# Substitutions in a nanobody modelled against a bacterial cyclase

The target was a cyclase, or possibly one domain of it, from Candidatus Aerophobetes bacterium Ae_b3b. Its site combined a helical surface bearing lysines and hydrophobic side chains with an acidic strand and neighbouring loops.

Target sequence: MTRIEDSVDINVAPEKVSQYLWNASNLPNHLPISDIEMLEESKEVVKFRHKITAAGRTMNVVCEMRQPELNRKIAFKTVEGMRVEGTWLLEPTKKGTKLTAVIEYTPPGWIFGPILDKLKIKKEMGRMYTESLQKLKKTLEWKIARSLKE

Starting nanobody (VHH) sequence: QVQLQESGGGLVQPGGSLRLSCAASGFKFSNYPMSWVRQAPGEGREWVSGISALGGFTDYADSVKGRFTIARDNVKNTLYLLMDSLKSDDTAVYYCAKSDFYIGNLRSGEFDSWGQGTQVTVSS

Computed backbone of the complex, before any changes:
């Protein structure tokens, strides 16, 4: 399992950040994810299928999200496909939210084939998730700013 | 682009019933929770009812609970509101609405898109 941890400060309240992240259909706005299909929903879990593209290859996965602490912690894991587990931690701040992503994954075998440098792969995945957090910040701050002007 | 088109409004007597429909296109309807919102003349918008993406959870404003039923057909990409026991206070333009802010709370006030609305008039 390879581990990535990064944070971003978002000028949006934790409740709105949480509500946005809980909607799986928003994932394509900040991750290289497509073709979202909702499979199950309950008060405690959301299960969905999606595609993720990495290193020029597209993979099918099934993911579950849970909220162990409402508006403070969202846990997610794949239950089919590439092994990924993670947590979004939402800490209230004076201006909004400090969002921390803690992600652990096992690269699929095709990444190890012609590419043998695990440190290079970790660096690229780390950059992808850091960029994801910045896109998320921009999107949320834009959506809330637009809503206030309405 | 997201398109929402409401229909089924009209003039009814108190105690009457109507079924509203909302045809959705331009997005994957089954991935989003949906709501009905209404606006009476000279008033702000009031959330009426919401339904989860797969239809497993519904919620209603206290003013309509027990009288209105929200439903969805994810094959036909259509949202419904069955309104029973209509009152004069239910007179409003009714809008179908989509939100990016999914929940524990179907009452989200931040809607991304909505339709043109359909008029419901309850008069004695």
């Amino acid at each position: 399992m390879t581990r990535i941890e990064d944070s971003v400060d978002i000028n949006v309240a934790p409740e709105k950040v949480s509500q946005y992240l809980w909607n799986a259909s928003n994932l394509p706005n900040h991750l290289p994810i497509s073709d979202i299909e909702m499979l199950e929903e309950s008060k405690e879990v959301v299960k969905f299928r999606h595609k993720i593209t990495a290193a020029g290859r597209t993979m099918n996965v099934v993911c579950e999200m849970r909220q162990p602490e409402l508006n403070r912690k969202i846990a997610f894991k794949t239950v089919e496909g590439m092994r990924v587990e993670g947590t979004w931690l939402l800490e209230p701040t004076k201006k909004g939210t400090k969002l921390t992503a803690v992600i652990e994954y096992t690269p699929p075998g095709w990444i190890f084939g012609p590419i043998l440098d695990k440190l290079k792969i970790k660096k690229e995945m780390g950059r992808m998730y850091t960029e994801s957090l910045q896109k998320l910040k921009k999107t949320l701050e834009w959506k809330i700013a637009r809503s206030l002007k309405e | 682009q997201v398109q929402l088109q409401e229909s089924g409004g009209g003039l009814v007597q108190p105690g009457g019933s109507l079924r509203l429909s909302c045809a959705a296109s331009g997005f994957k309807f089954s991935n989003y929770p949906m709501s009905w919102v209404r606006q009476a003349p000279g008033e702000g918008r009031e959330w009426v009812s919401g339904i989860s993406a797969l239809g497993g959870f519904t919620d209603y404003a206290d003013s309509v609970k027990g009288r209105f039923t929200i439903a969805r057909d994810n094959v036909k990409n259509t949202l419904y509101l069955l309104m029973d026991s209509l009152k004069s206070d239910d007179t409003a333009v009714y809008y179908c609405a989509k939100s990016d802010f999914y929940i524990g709370n179907l009452r989200s006030g931040e809607f991304d898109s909505w339709g043109q609305g359909t008029q419901v008039t309850v008069s004695s």

Residues were numbered sequentially along each chain, without an antibody scheme. Initially, the binder's CDR1 loop lay against target S25 and I36, CDR2 followed the strand around target E41, and CDR3 covered the helical surface around target K16, Q19 and K143. All structures and outcomes below were computed, and remain plausible but untested predictions. Each trial was compared with the baseline, the best design up to that point.

## Trial 1: K28M

On this prediction, K28M would make binding weaker. In CDR1, K28 had only grazed target I36 and E37, yet the methionine variant could not be placed reliably. A positive charge near E37 may have helped, although such slight contacts did not establish a cause. The baseline kept K28.

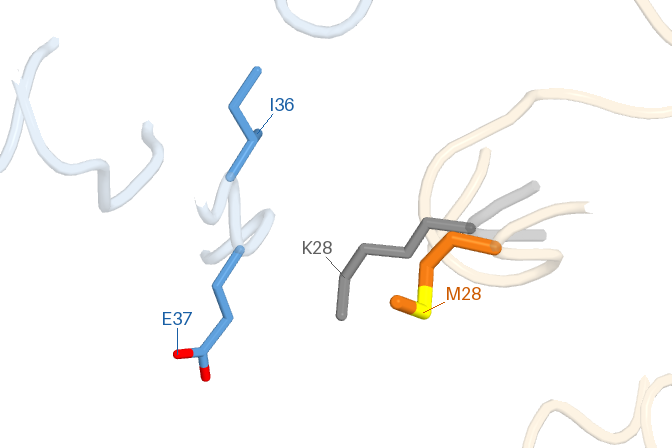
K28M near target I36 and E37, with the old side chain in gray, the new one in orange and target residues in blue. Here and below, any dashes link polar atoms that lie close in one sampled model; the text follows the consensus of the predictions, so the two can differ.

## Trial 2: N31F+F101V

Following N31F+F101V, predicted binding to the target was reduced. N31 in CDR1 had hydrogen-bonded to target S25 and I36, while F101 in CDR3 had rested against target K16, Q19, Y20 and L140. The variant yielded no dependable pose. Losing either the polar amide or the broad aromatic contact could have been responsible, and neither substitution was retained.

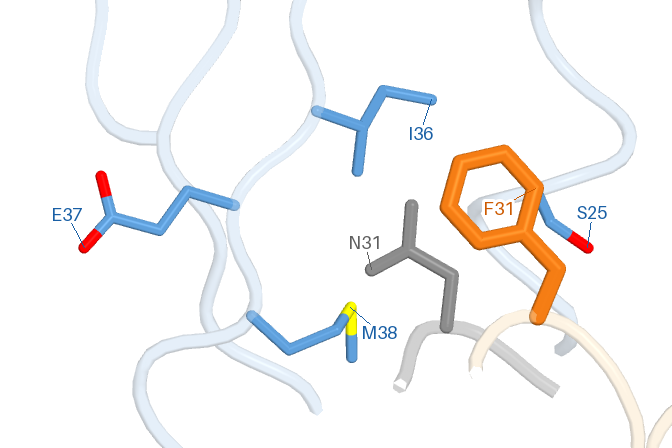
N31F with target S25, I36, E37 and M38.

## Trial 3: G109S

Under G109S, the modelled interface became stronger. The CDR3 glycine had made no lasting contact, whereas serine hydrogen-bonded to target S147 and, through its backbone, to target R146 and E150. Nearby, binder F101 and D112 gained packing and a salt bridge, respectively, with target K143. A small hydroxyl side chain apparently helped secure the loop along the helix, and this variant became the baseline.

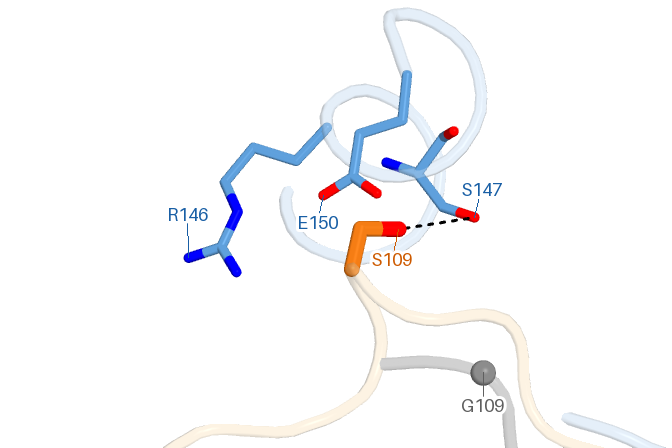
G109S with target R146, S147 and E150, the old binder superimposed on the new pose.

## Trial 4: K28T

Under K28T, the computed affinity moved downward. In the new baseline, K28 of CDR1 donated a hydrogen bond to the backbone of target I36. Threonine, probably too short to reach, made no stable contact, and binder Y102 also lost a hydrogen bond to target E41. The substitution was discarded.

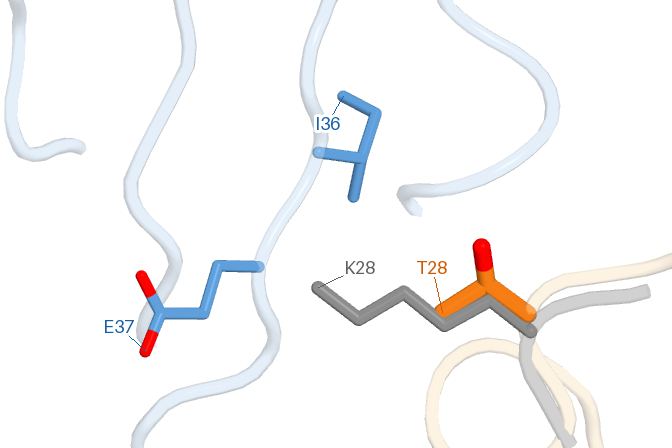
K28T with target I36 and E37.

## Trial 5: P33R

Introduced into CDR1, P33R gave a compromised predicted affinity. Proline had merely brushed target N23, while arginine formed a salt bridge with target E41. However, hydrogen bonds from binder S52 to E41 and from binder S108 to target E150 disappeared. Arginine may have competed with CDR2 for the same glutamate, or removing proline may have loosened the loop. P33 remained.

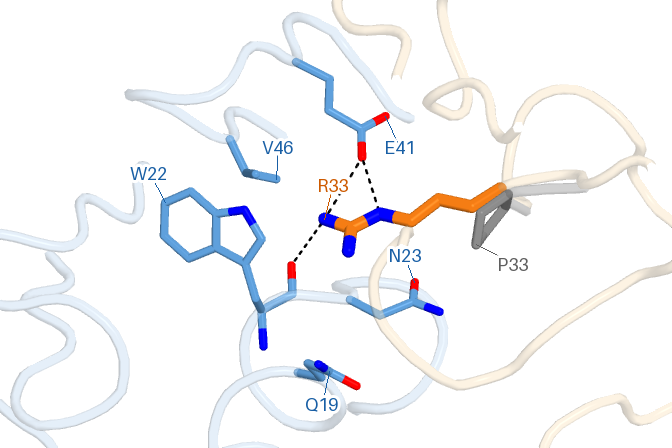
P33R with target Q19, W22, N23, E41 and V46.

## Trial 6: G56S

The G56S mutant looked like an improvement in the model. Glycine in CDR2 had scarcely reached target E41, but serine lay against it and formed both backbone and side-chain hydrogen bonds. Binder G55 gained a backbone bond there too. This cluster of donors around an acidic residue seemingly outweighed contacts lost by binder S52, Y102 and S108, and G56S entered the baseline.

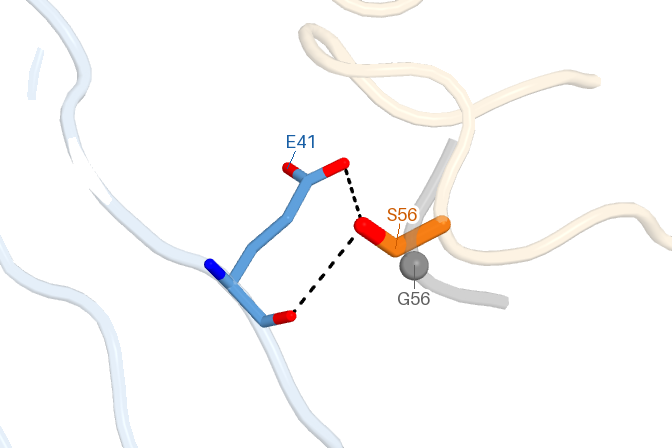
G56S with target E41.

## Trial 7: E110D

On this prediction, E110D would weaken binding. Glutamate in CDR3 had both packed against target K16 and formed a salt bridge with it. Aspartate, one methylene shorter, kept only the bridge, suggesting that reach mattered as well as charge. E110 was kept.

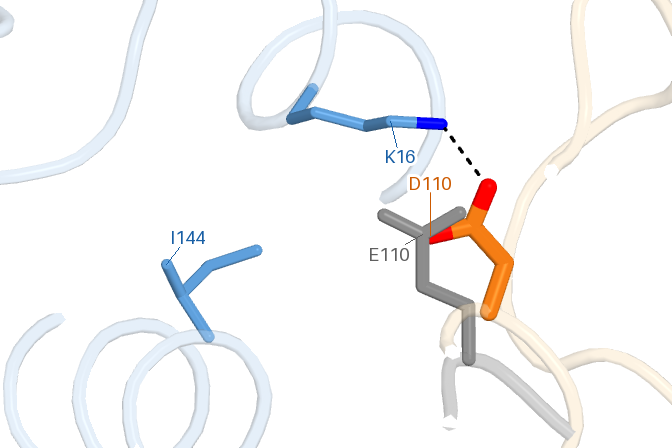
E110D with target K16 and I144.

## Trial 8: F57I

Following F57I, computed binding was enhanced. The CDR2 phenylalanine had leaned on target E41 and S42, whereas isoleucine met target S42 and K43. Binder Y102 gained a backbone hydrogen bond to target Q19, although binder S56 lost its side-chain bond to E41. The smaller, branched side chain perhaps fitted this target loop better, and it was carried forward.

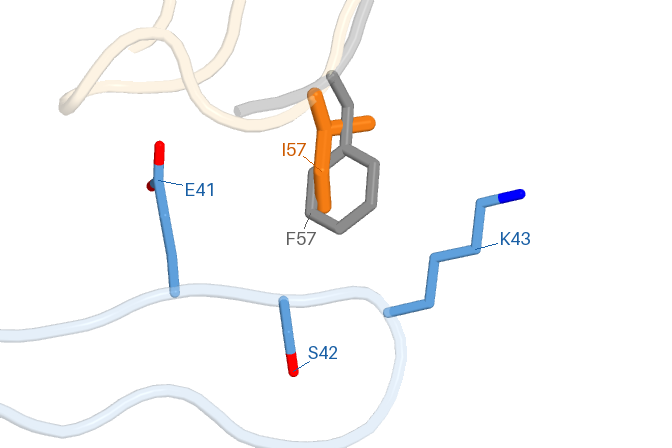
F57I with target E41, S42 and K43.

## Trial 9: D100F+F101L

Under D100F+F101L, the modelled interface became neither clearly stronger nor weaker. In CDR3, F100 preserved packing against target Y20 and K143 but gave up the K143 salt bridge and a backbone bond to target N23. L101 still touched target Q19 and Y20, but no longer K16, L140 or K143. Added nonpolar surface at position 100 may have offset these losses, though the two effects could not be separated. The baseline was unchanged.

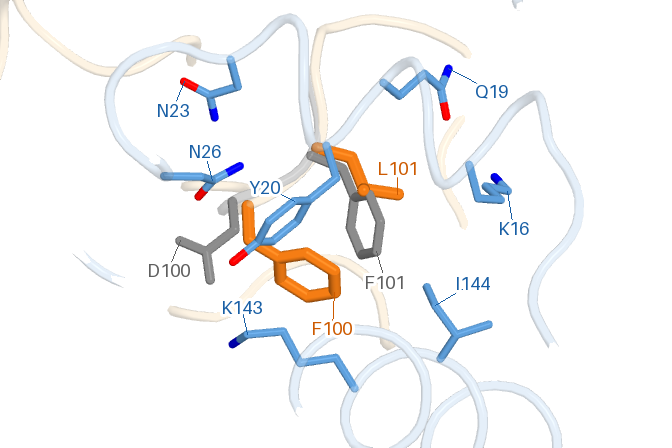
D100F+F101L with target K16, Q19, Y20, N23, N26, K143 and I144.

## Trial 10: L54H+S109D

Under L54H+S109D, the predicted affinity fell sharply. L54 in CDR2 had lain along target M38 to E41, with a backbone bond to E41, but histidine contacted only M38. In CDR3, D109 lost the serine's hydrogen bond to target S147 and its packing against target E150. Binder K28, N31 and G55 also lost contacts. Poorer packing on the strand, repulsion from E150, or both could explain the decline, and the pair was rejected.

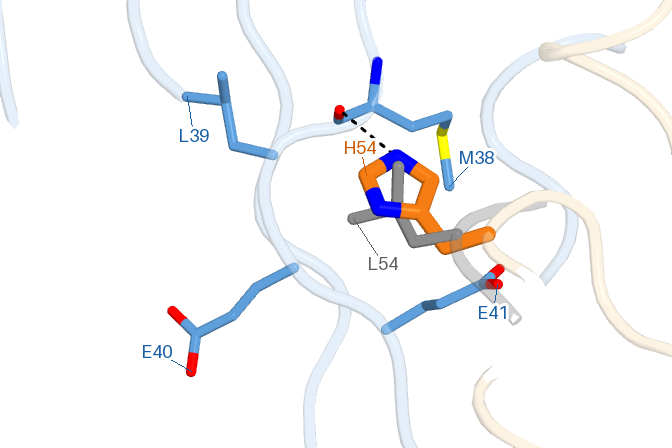
L54H with target M38, L39, E40 and E41.

## Trial 11: S108D+F111Y

Introduced into CDR3, S108D+F111Y left the computed affinity roughly conserved. Neither serine nor aspartate at position 108 held a target contact, and both aromatic residues at 111 only skimmed target R146. The outcome was consistent with these peripheral roles, and the baseline stood.

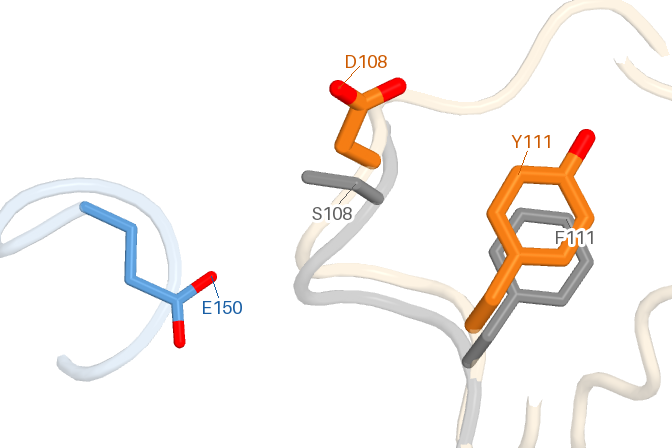
S108D+F111Y with target E150.

## Trial 12: S108Y

The S108Y mutant looked like a large step backward in predicted binding. Neither residue engaged the target steadily, so direct contacts offered no explanation. Binder S109 lost packing against target S147 and binder Y102 lost a backbone bond to target Q19, hinting that the bulky ring disturbed CDR3. S108 was retained.

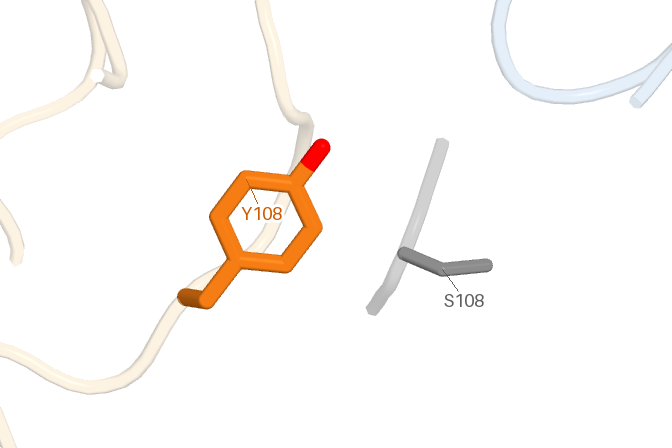
S108Y, with the old binder superimposed on the new pose and no target residue near enough to draw.

## Trial 13: S56G

On this prediction, reverting CDR2 with S56G would make binding little different. Glycine kept the backbone bond to target E41 and lost only packing. Serine had helped earlier, but its side-chain bond had disappeared with F57I, which may explain why it now mattered less. The baseline kept S56.

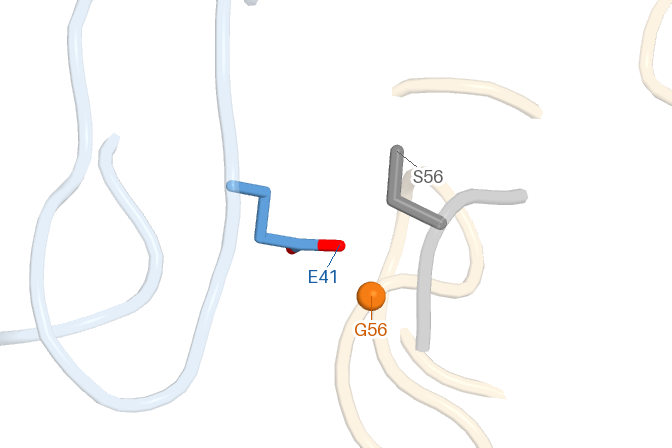
S56G with target E41.

## Trial 14: K28F

Following K28F, modelled binding was greatly reduced. Phenylalanine could not replace the CDR1 lysine's hydrogen bond to target I36 and found no persistent contact. Binder N31 also lost packing on I36, and binder Y102 lost contacts with target Q19, suggesting a disturbance beyond CDR1. K28 again stayed.

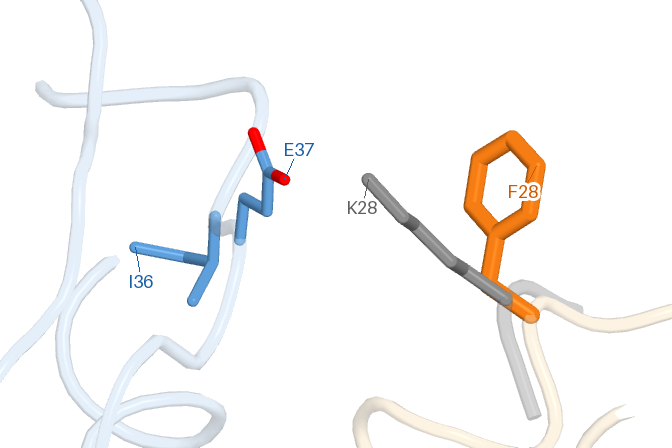
K28F with target I36 and E37.

## Trial 15: A53P+F111V

Under A53P+F111V, the predicted interface became stronger. In CDR2, proline, which lacks an amide hydrogen, gave up alanine's backbone bond to target E41. In CDR3, V111 made a backbone bond to target R146, which phenylalanine had hardly touched. Binder K28 and N31 released target I36, and N31 formed new bonds to target N23 and S25. A stiffer CDR2 or a better seated CDR3 might have contributed, but neither substitution was tested alone. Both were adopted.

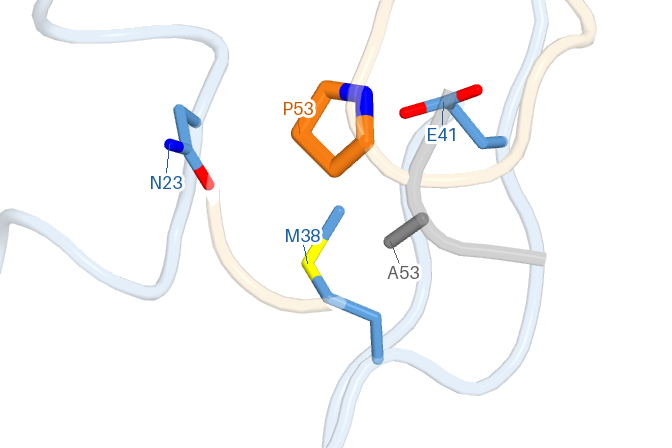
A53P with target N23, M38 and E41.

## The final design: A53P+G56S+F57I+G109S+F111V

This last baseline was the best design overall, with a confidently modelled interface and far better predicted binding than the start.

Final sequence: QVQLQESGGGLVQPGGSLRLSCAASGFKFSNYPMSWVRQAPGEGREWVSGISPLGSITDYADSVKGRFTIARDNVKNTLYLLMDSLKSDDTAVYYCAKSDFYIGNLRSSEVDSWGQGTQVTVSS

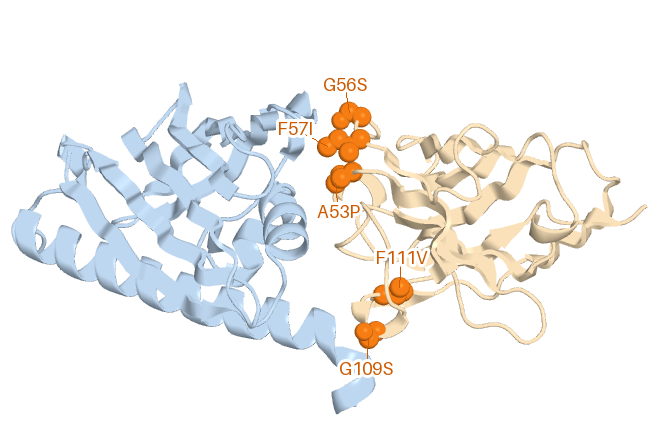
The whole final complex, with the target in pale blue, the binder in pale orange and side chains differing from the start as orange spheres.

Along the acidic strand, the predictions favored hydrogen-bond donors around target E41, supplied by binder S52, S56 and the backbone of residues 54 to 56. Aliphatic L54 and I57 provided the flanking packing, while polar N31 in CDR1 engaged target N23 and S25.

On the helices, the favored design paired acidic binder D100, E110 and D112 with target K16, K143 and R146, with glutamate preferred to aspartate at 110. It set hydrophobic F101 against target L140 and I144, although the D100F+F101L pair was tolerated. Small, polar S109 sat beside target S147, and the CDR3 backbone bonded to target Q19 and R146.

The predictions disfavored arginine at binder position 33, tyrosine at 108, and the pairs N31F+F101V and L54H+S109D. They also favored lysine over every uncharged replacement tried at 28, even though it held no steady contact in the final complex.